# Designing against an acidic, alanine-lined helical surface

## The site and the starting design

The target is 4-carboxymuconolactone decarboxylase from Pseudomonadota, possibly a single domain of it. Its binding site poses a mixed chemical problem. Much of the surface is helical and lined with alanines, which offer a binder little to grip. Larger apolar side chains stand among them, while several aspartates and a few basic residues demand suitable partners. A binder must therefore cover shallow apolar ground without burying charge unpaired.

Every structure and every outcome here is computed; nothing has been measured in an assay.

Target sequence: MSEENSEKDLFQLGLKIRREVLGDDYVDAALAAGADFNGDFQRYITSSAWGAVWGRDTLSKRDRSLITICQLAALGHHEELALHIRAIKNTGLSREDVKEALIQVAVYSGVPAANSAYRVANKVFKEIDDLAQ

The starting design is a 92-residue minibinder with three helices.

Starting binder sequence: GPLSLRERIIIMAMSRARAARRALRREMARLRAAGDDDDEDLLEAYQTALNNFARKLRELQRVLRSGSGGGSDSDDDDDEDLVEFALFFANQ

Helix 2 of the binder supplies most of the modelled contacts, and helices 1 and 3 flank it. Each step below is made on the parent, the best design up to that point.

## Helix 1 and the first turns of helix 2

The first step makes Glu27Ala/Asp41Glu, and the result scores far below the parent, which is kept. In the parent, binder Glu27 on helix 1 lies against target Ala35 and Asp36, while Asp41 on helix 2 touches target Phe11 and forms a salt bridge with target Arg43. The variant adopts a different pose in which neither new residue holds a steady contact. Alanine is too short to replace glutamate's reach, which may contribute, but the two mutations cannot be separated.

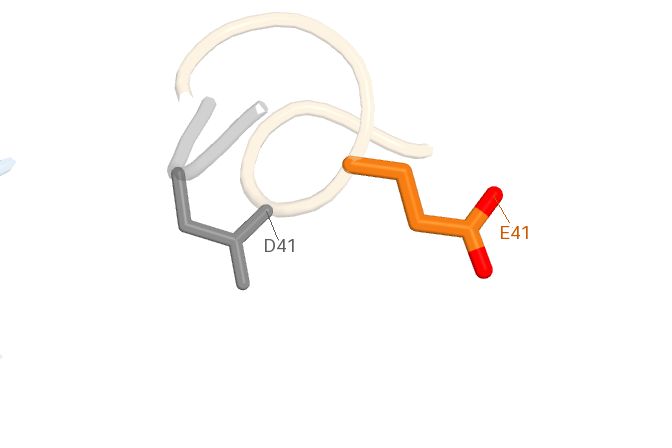
Close-up of Asp41Glu, with the old side chain in gray and the new one in orange, the old binder laid onto the new pose; no target residue (these are blue) is close enough to be drawn. These views use one predicted model apiece and draw its polar contacts as dashes; the text goes by what most predictions agree on, which may be fewer bonds.

Next comes Leu42Tyr on helix 2, which is predicted to bind worse, so the parent stays. Leu42 sits against target Gly39 and Arg43. The tyrosine keeps Arg43 but exchanges Gly39 for Phe11. Around it, Asp39 of the binder loses its salt bridge with Arg43, and Asp38 finds one with target Lys8 instead. Tyrosine's bulk probably disturbs this closely fitted region.

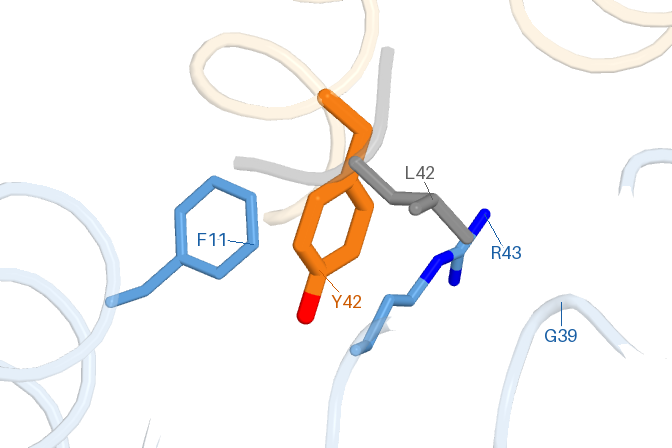
Close-up of Leu42Tyr with target residues Phe11, Gly39 and Arg43.

## Positions without a steady target contact

Arg32Lys/Arg62Ala changes one residue on helix 1 and one on helix 2, and it scores level with the parent, which is retained. Neither position has a steady target contact before or after. The hydrogen bond from the backbone of binder Asp38 to target Arg43 disappears, with no visible cost in the prediction.

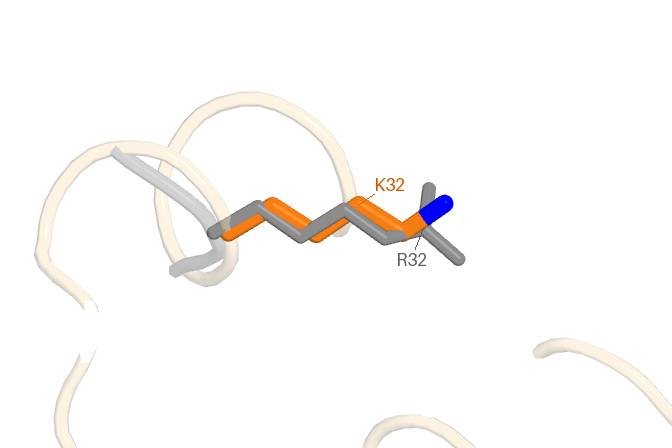
Close-up of Arg32Lys; no target residue is close enough to be drawn.

Gln61Glu, also on helix 2, comes out even with the parent, and the parent is unchanged. This position too lacks a steady contact in either version, and the same Asp38 backbone hydrogen bond is lost. A new negative charge here seems to matter little, presumably because it faces no close target partner.

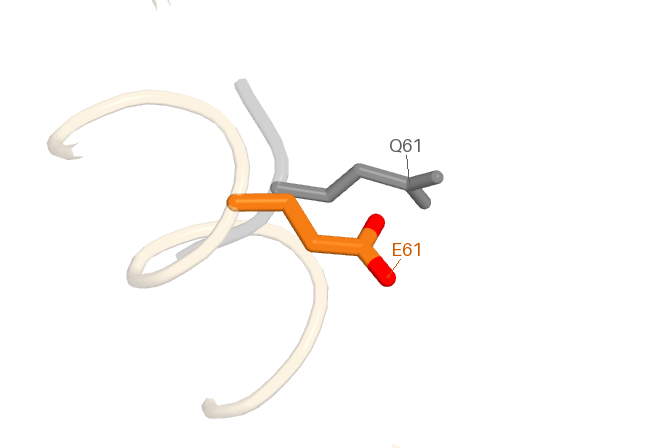
Close-up of Gln61Glu; no target residue is close enough to be drawn.

## The middle of helix 2, and Glu27

Tyr46Ser/Phe53Ile is inferior to the parent by the score and is not carried forward. Tyr46 covers target Leu31 and Ala35, whereas the serine holds nothing steadily. Phe53 lies on target Asp28 and Ala32, and isoleucine keeps only Asp28. New contacts, including a salt bridge from binder Arg30 to target Asp36, do not make up the difference. The loss of the large aromatic ring at 46 is a plausible reason, though the pair leaves it unproven.

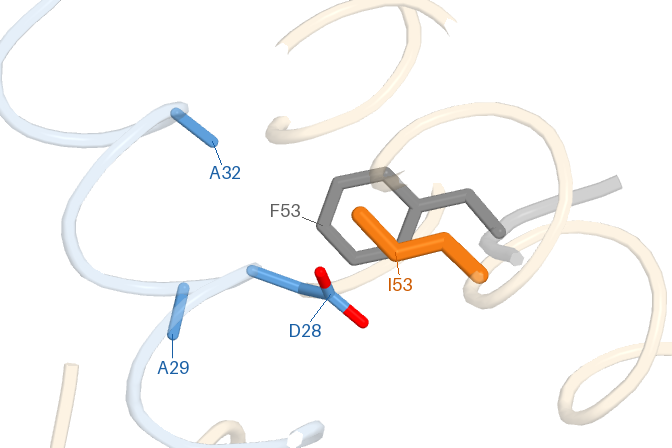
Close-up of Phe53Ile with target residues Asp28, Ala29 and Ala32.

Glu27Ala/Leu42Glu falls far behind the parent in the prediction, and the parent stands. The binder moves to a different pose, and both positions lose their steady contacts: Glu27 with target Ala35 and Asp36, Leu42 with target Gly39 and Arg43. Glutamate at 42 swaps an apolar side chain for a charged one, a likely handicap against glycine, but the shares of the two mutations remain unknown.

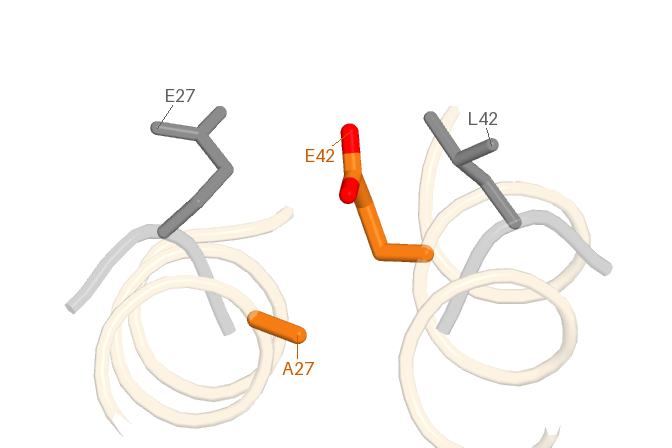
Close-up of Leu42Glu and Glu27Ala, the old binder laid onto the new pose; no target residue is close enough to be drawn.

Glu27Phe, tested alone, also scores far below the parent, which remains in place. The pose changes, and the phenylalanine finds no steady contact where the glutamate had lain against target Ala35 and Asp36. A bulky aromatic ring probably cannot take the place of a slimmer, charged chain beside Asp36.

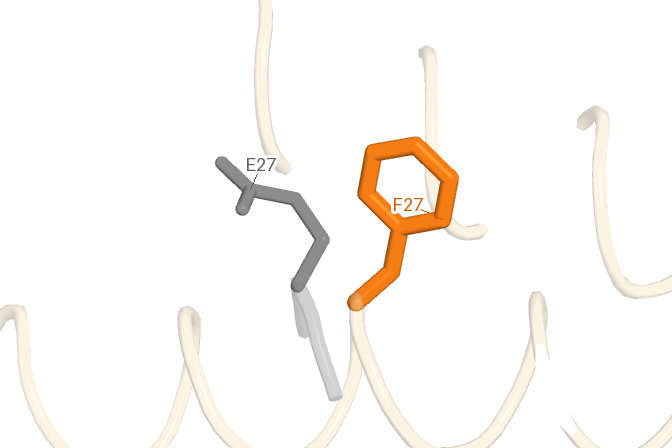
Close-up of Glu27Phe, the old binder laid onto the new pose; no target residue is close enough to be drawn.

Asn52Arg, farther along helix 2, is predicted to bind about as well as the parent, and the parent is kept. Asn52 forms a hydrogen bond with target Asp28. The arginine instead makes salt bridges with target Asp24, Asp25 and Asp28, but it also comes near target Arg19. Repulsion between the two arginines may offset part of the gain.

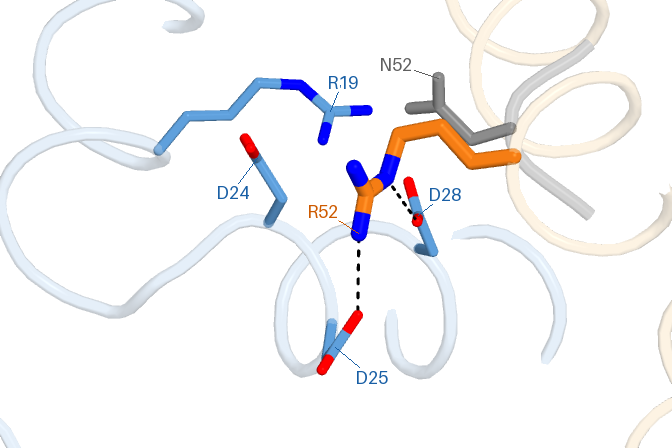
Close-up of Asn52Arg with target residues Arg19, Asp24, Asp25 and Asp28.

## The Phe11 and Arg43 region

Ala45Val/Glu84Gln comes out far behind the parent and is dropped. Ala45 on helix 2 touches target Phe11, while valine turns to target Leu15. On helix 3, Glu84 has only a marginal contact with target Leu131, and glutamine moves to target Lys89. The pose shifts, and binder Asp38 and Asp39 both lose their bonds to target Arg43. Valine's extra bulk may be what forces the shift, although the second mutation clouds the reading.

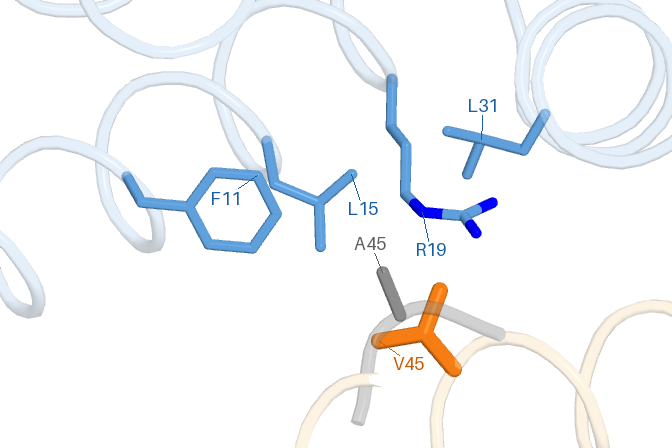
Close-up of Ala45Val with target residues Phe11, Leu15, Arg19 and Leu31.

Asp41Val/Glu44Asn, both on helix 2, scores below the parent, which stays. Valine still meets target Phe11 and adds Gln12, but it cannot form Asp41's salt bridge with target Arg43. Asn44 loses the hydrogen bond that Glu44 makes to Gln12. The missing negative charge at 41 is a reasonable suspect, not an isolated cause.

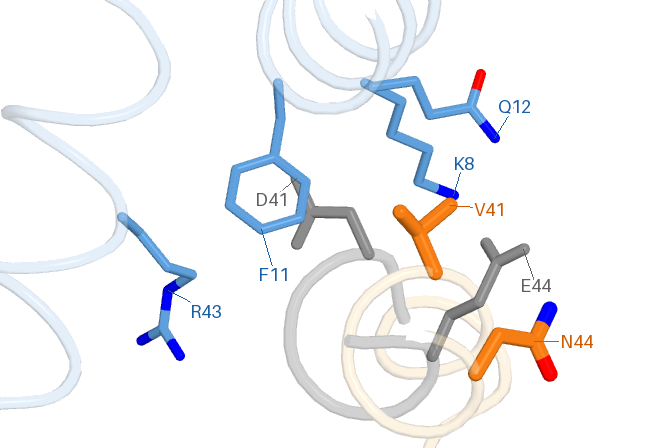
Close-up of Asp41Val and Glu44Asn with target residues Lys8, Phe11, Gln12 and Arg43.

Leu42Ser, a single mutation, is far inferior to the parent by the score, so leucine remains. Serine gains a hydrogen bond to target Arg43 but gives up leucine's apolar contact with Gly39 and Arg43. The nearby bonds from binder Asp38 and Asp39 to Arg43 vanish too. One polar contact apparently does not repay the lost apolar surface.

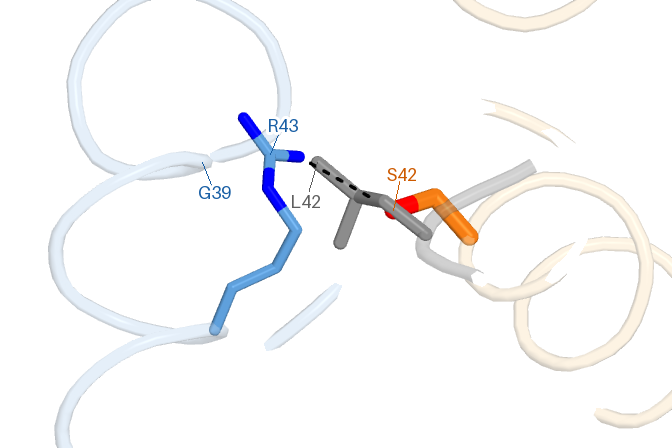
Close-up of Leu42Ser with target residues Gly39 and Arg43.

Glu27Ala/Tyr46Ala is predicted to bind far worse than the parent and goes no further. The model no longer settles on a trustworthy placement, so no new contacts can be read. Both mutations trim side chains that cover target Ala35, and that shared loss of size may explain the result.

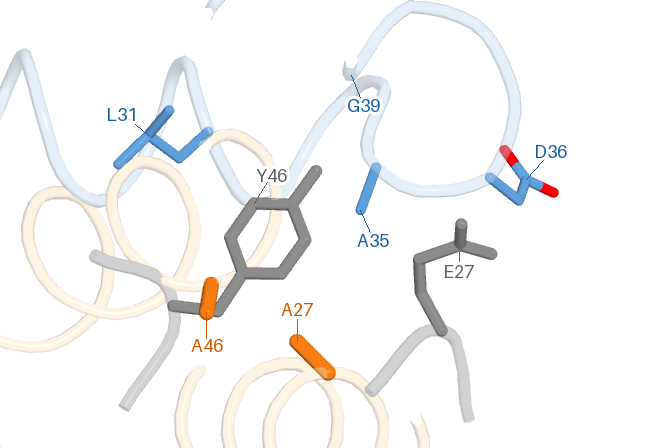
Close-up of Tyr46Ala and Glu27Ala, the variant laid onto the earlier design's pose, with target residues Leu31, Ala35, Asp36 and Gly39.

## Helix 3 and the flanks of helix 2

Leu87Lys on helix 3 scores about the same as the parent, which is retained. Leucine rests on target Leu131, and lysine keeps only a marginal contact there. The apolar contact at this spot therefore seems to carry little weight by itself.

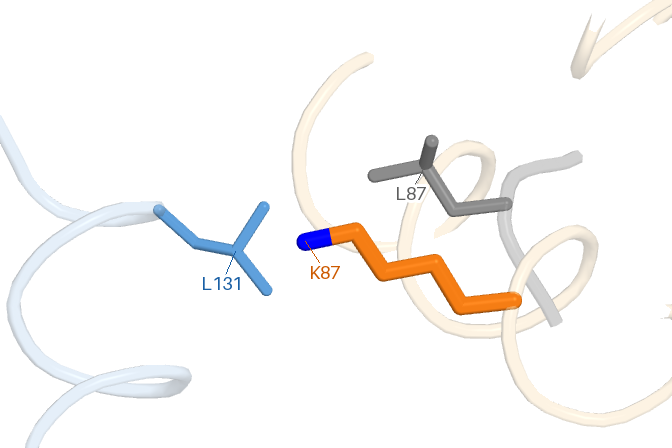
Close-up of Leu87Lys with target residue Leu131.

Leu24Phe/Asp38Trp falls far below the parent, and the parent holds. Leu24 on helix 1 sits on target Ala32, and Asp38 on helix 2 offers its backbone to target Arg43. The variant has no reliable placement. Two much larger side chains may crowd the interface, but the contacts cannot show which one matters.

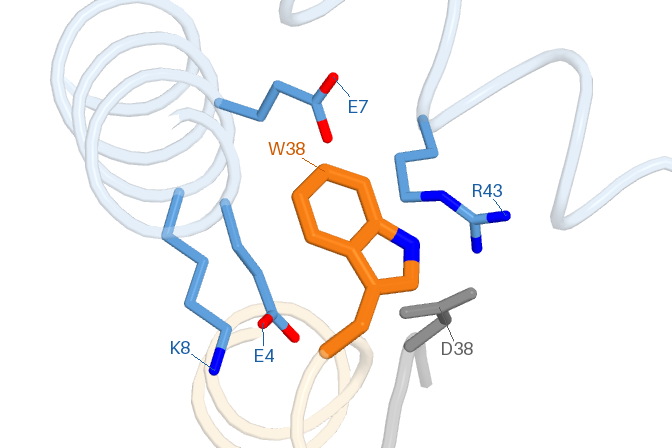
Close-up of Asp38Trp with target residues Glu4, Glu7, Lys8 and Arg43.

Asp41Phe/Ala49Arg, both on helix 2, comes out far behind the parent and is set aside. Asp41 pairs with target Arg43 and touches Phe11; Ala49 lies against target Asp28. Here too the placement is unreliable. Loss of the charge at 41 and added bulk at 49 are both possible causes.

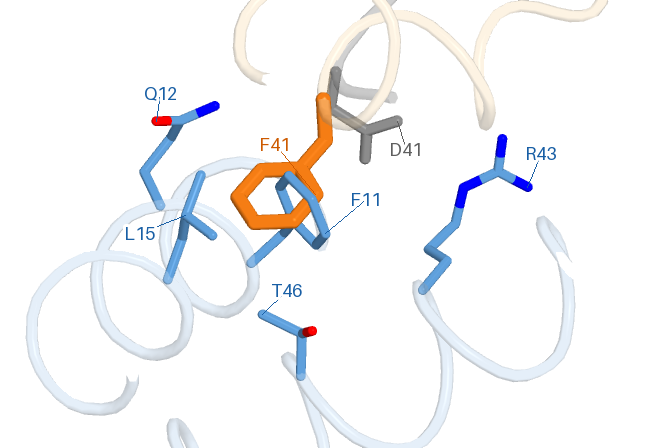
Close-up of Asp41Phe, the variant laid onto the earlier design's pose, with target residues Phe11, Gln12, Leu15, Arg43 and Thr46.

Phe88Val on helix 3 is superior to the parent by the score and becomes the new parent. Phe88 touches target Ala29, whereas valine contacts target Asp25 and Tyr26. On helix 1, the Arg6 side chain now forms a hydrogen bond to the backbone of target Leu131, and Ile9 rests on the same residue. The smaller side chain probably lets the helices settle differently against the target. Binder Glu84 does come near Asp25, an unfavorable pairing of like charges.

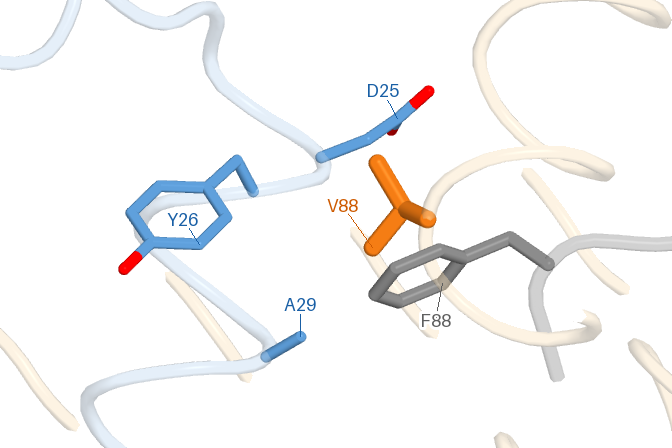
Close-up of Phe88Val with target residues Asp25, Tyr26 and Ala29.

Asp37Pro/Phe53Ile, built on the Val88 parent, is predicted to bind better still and replaces it. Residue 37, at the start of helix 2, has no steady target contact in either form. Ile53 keeps target Asp28 but gives up Ala32, and Gln92 near the binder's C-terminus gains Ala29. These contacts hardly account for the improvement, and neither mutation can be credited alone.

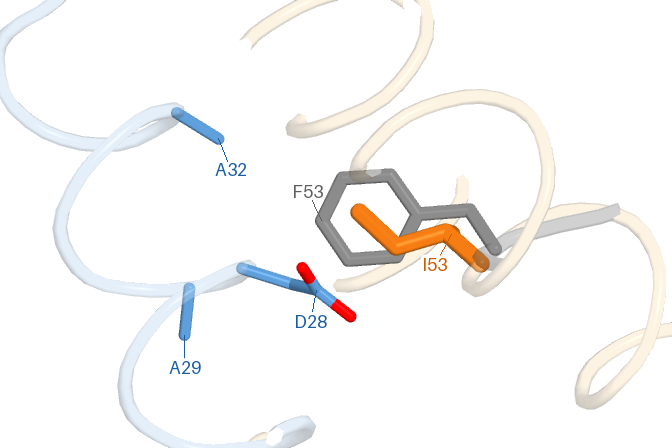
Close-up of Phe53Ile with target residues Asp28, Ala29 and Ala32.

## The final design

The best design overall carries Asp37Pro/Phe53Ile/Phe88Val and scores above the starting design, with a confidently modelled interface.

Final binder sequence: GPLSLRERIIIMAMSRARAARRALRREMARLRAAGDPDDEDLLEAYQTALNNIARKLRELQRVLRSGSGGGSDSDDDDDEDLVEFALVFANQ

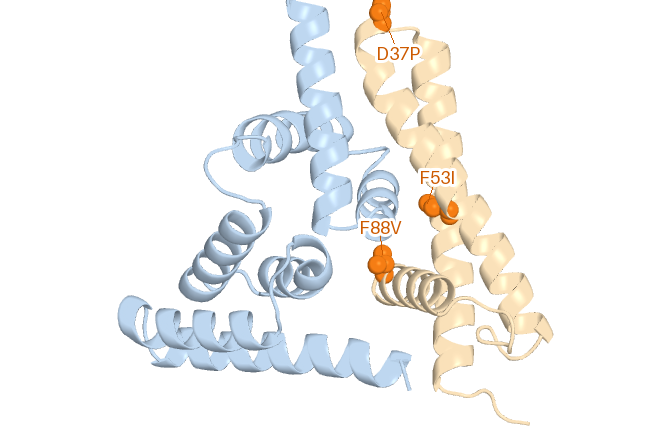
The whole final complex, with the target in pale blue, the binder in pale orange and the side chains that differ from the start as orange spheres.

## What this target wants from a binder

The predictions favor a helix 2 that combines apolar and acidic side chains. Position 42 gives the clearest lesson: leucine suits the ground near target Gly39 and Arg43, while tyrosine and, more severely, serine score lower on their own. Aspartates at 39 and 41 offer charge to Arg43, though 41 is only ever changed alongside another residue. Tyrosine at 46 looks valuable over Leu31 and Ala35, with the same reservation.

On helix 1, glutamate at 27 is strongly favored over phenylalanine; alanine there appears only in pairs, all of which score far lower. On helix 3, valine at 88 is preferred to phenylalanine, and 87 accepts leucine or lysine. Position 52 tolerates asparagine or arginine near the target's aspartates. Isoleucine at 53 appears in one weaker pair and one stronger pair, so its own effect stays open.

What to avoid, by these predictions, is polarity at 42 and an aromatic ring at 27. Added bulk at 24, 38, 45 or 49 also calls for caution, since it appears only in pairs that do badly. Positions 32, 61 and 62, which lack steady contacts, seem free to vary in the ways tried.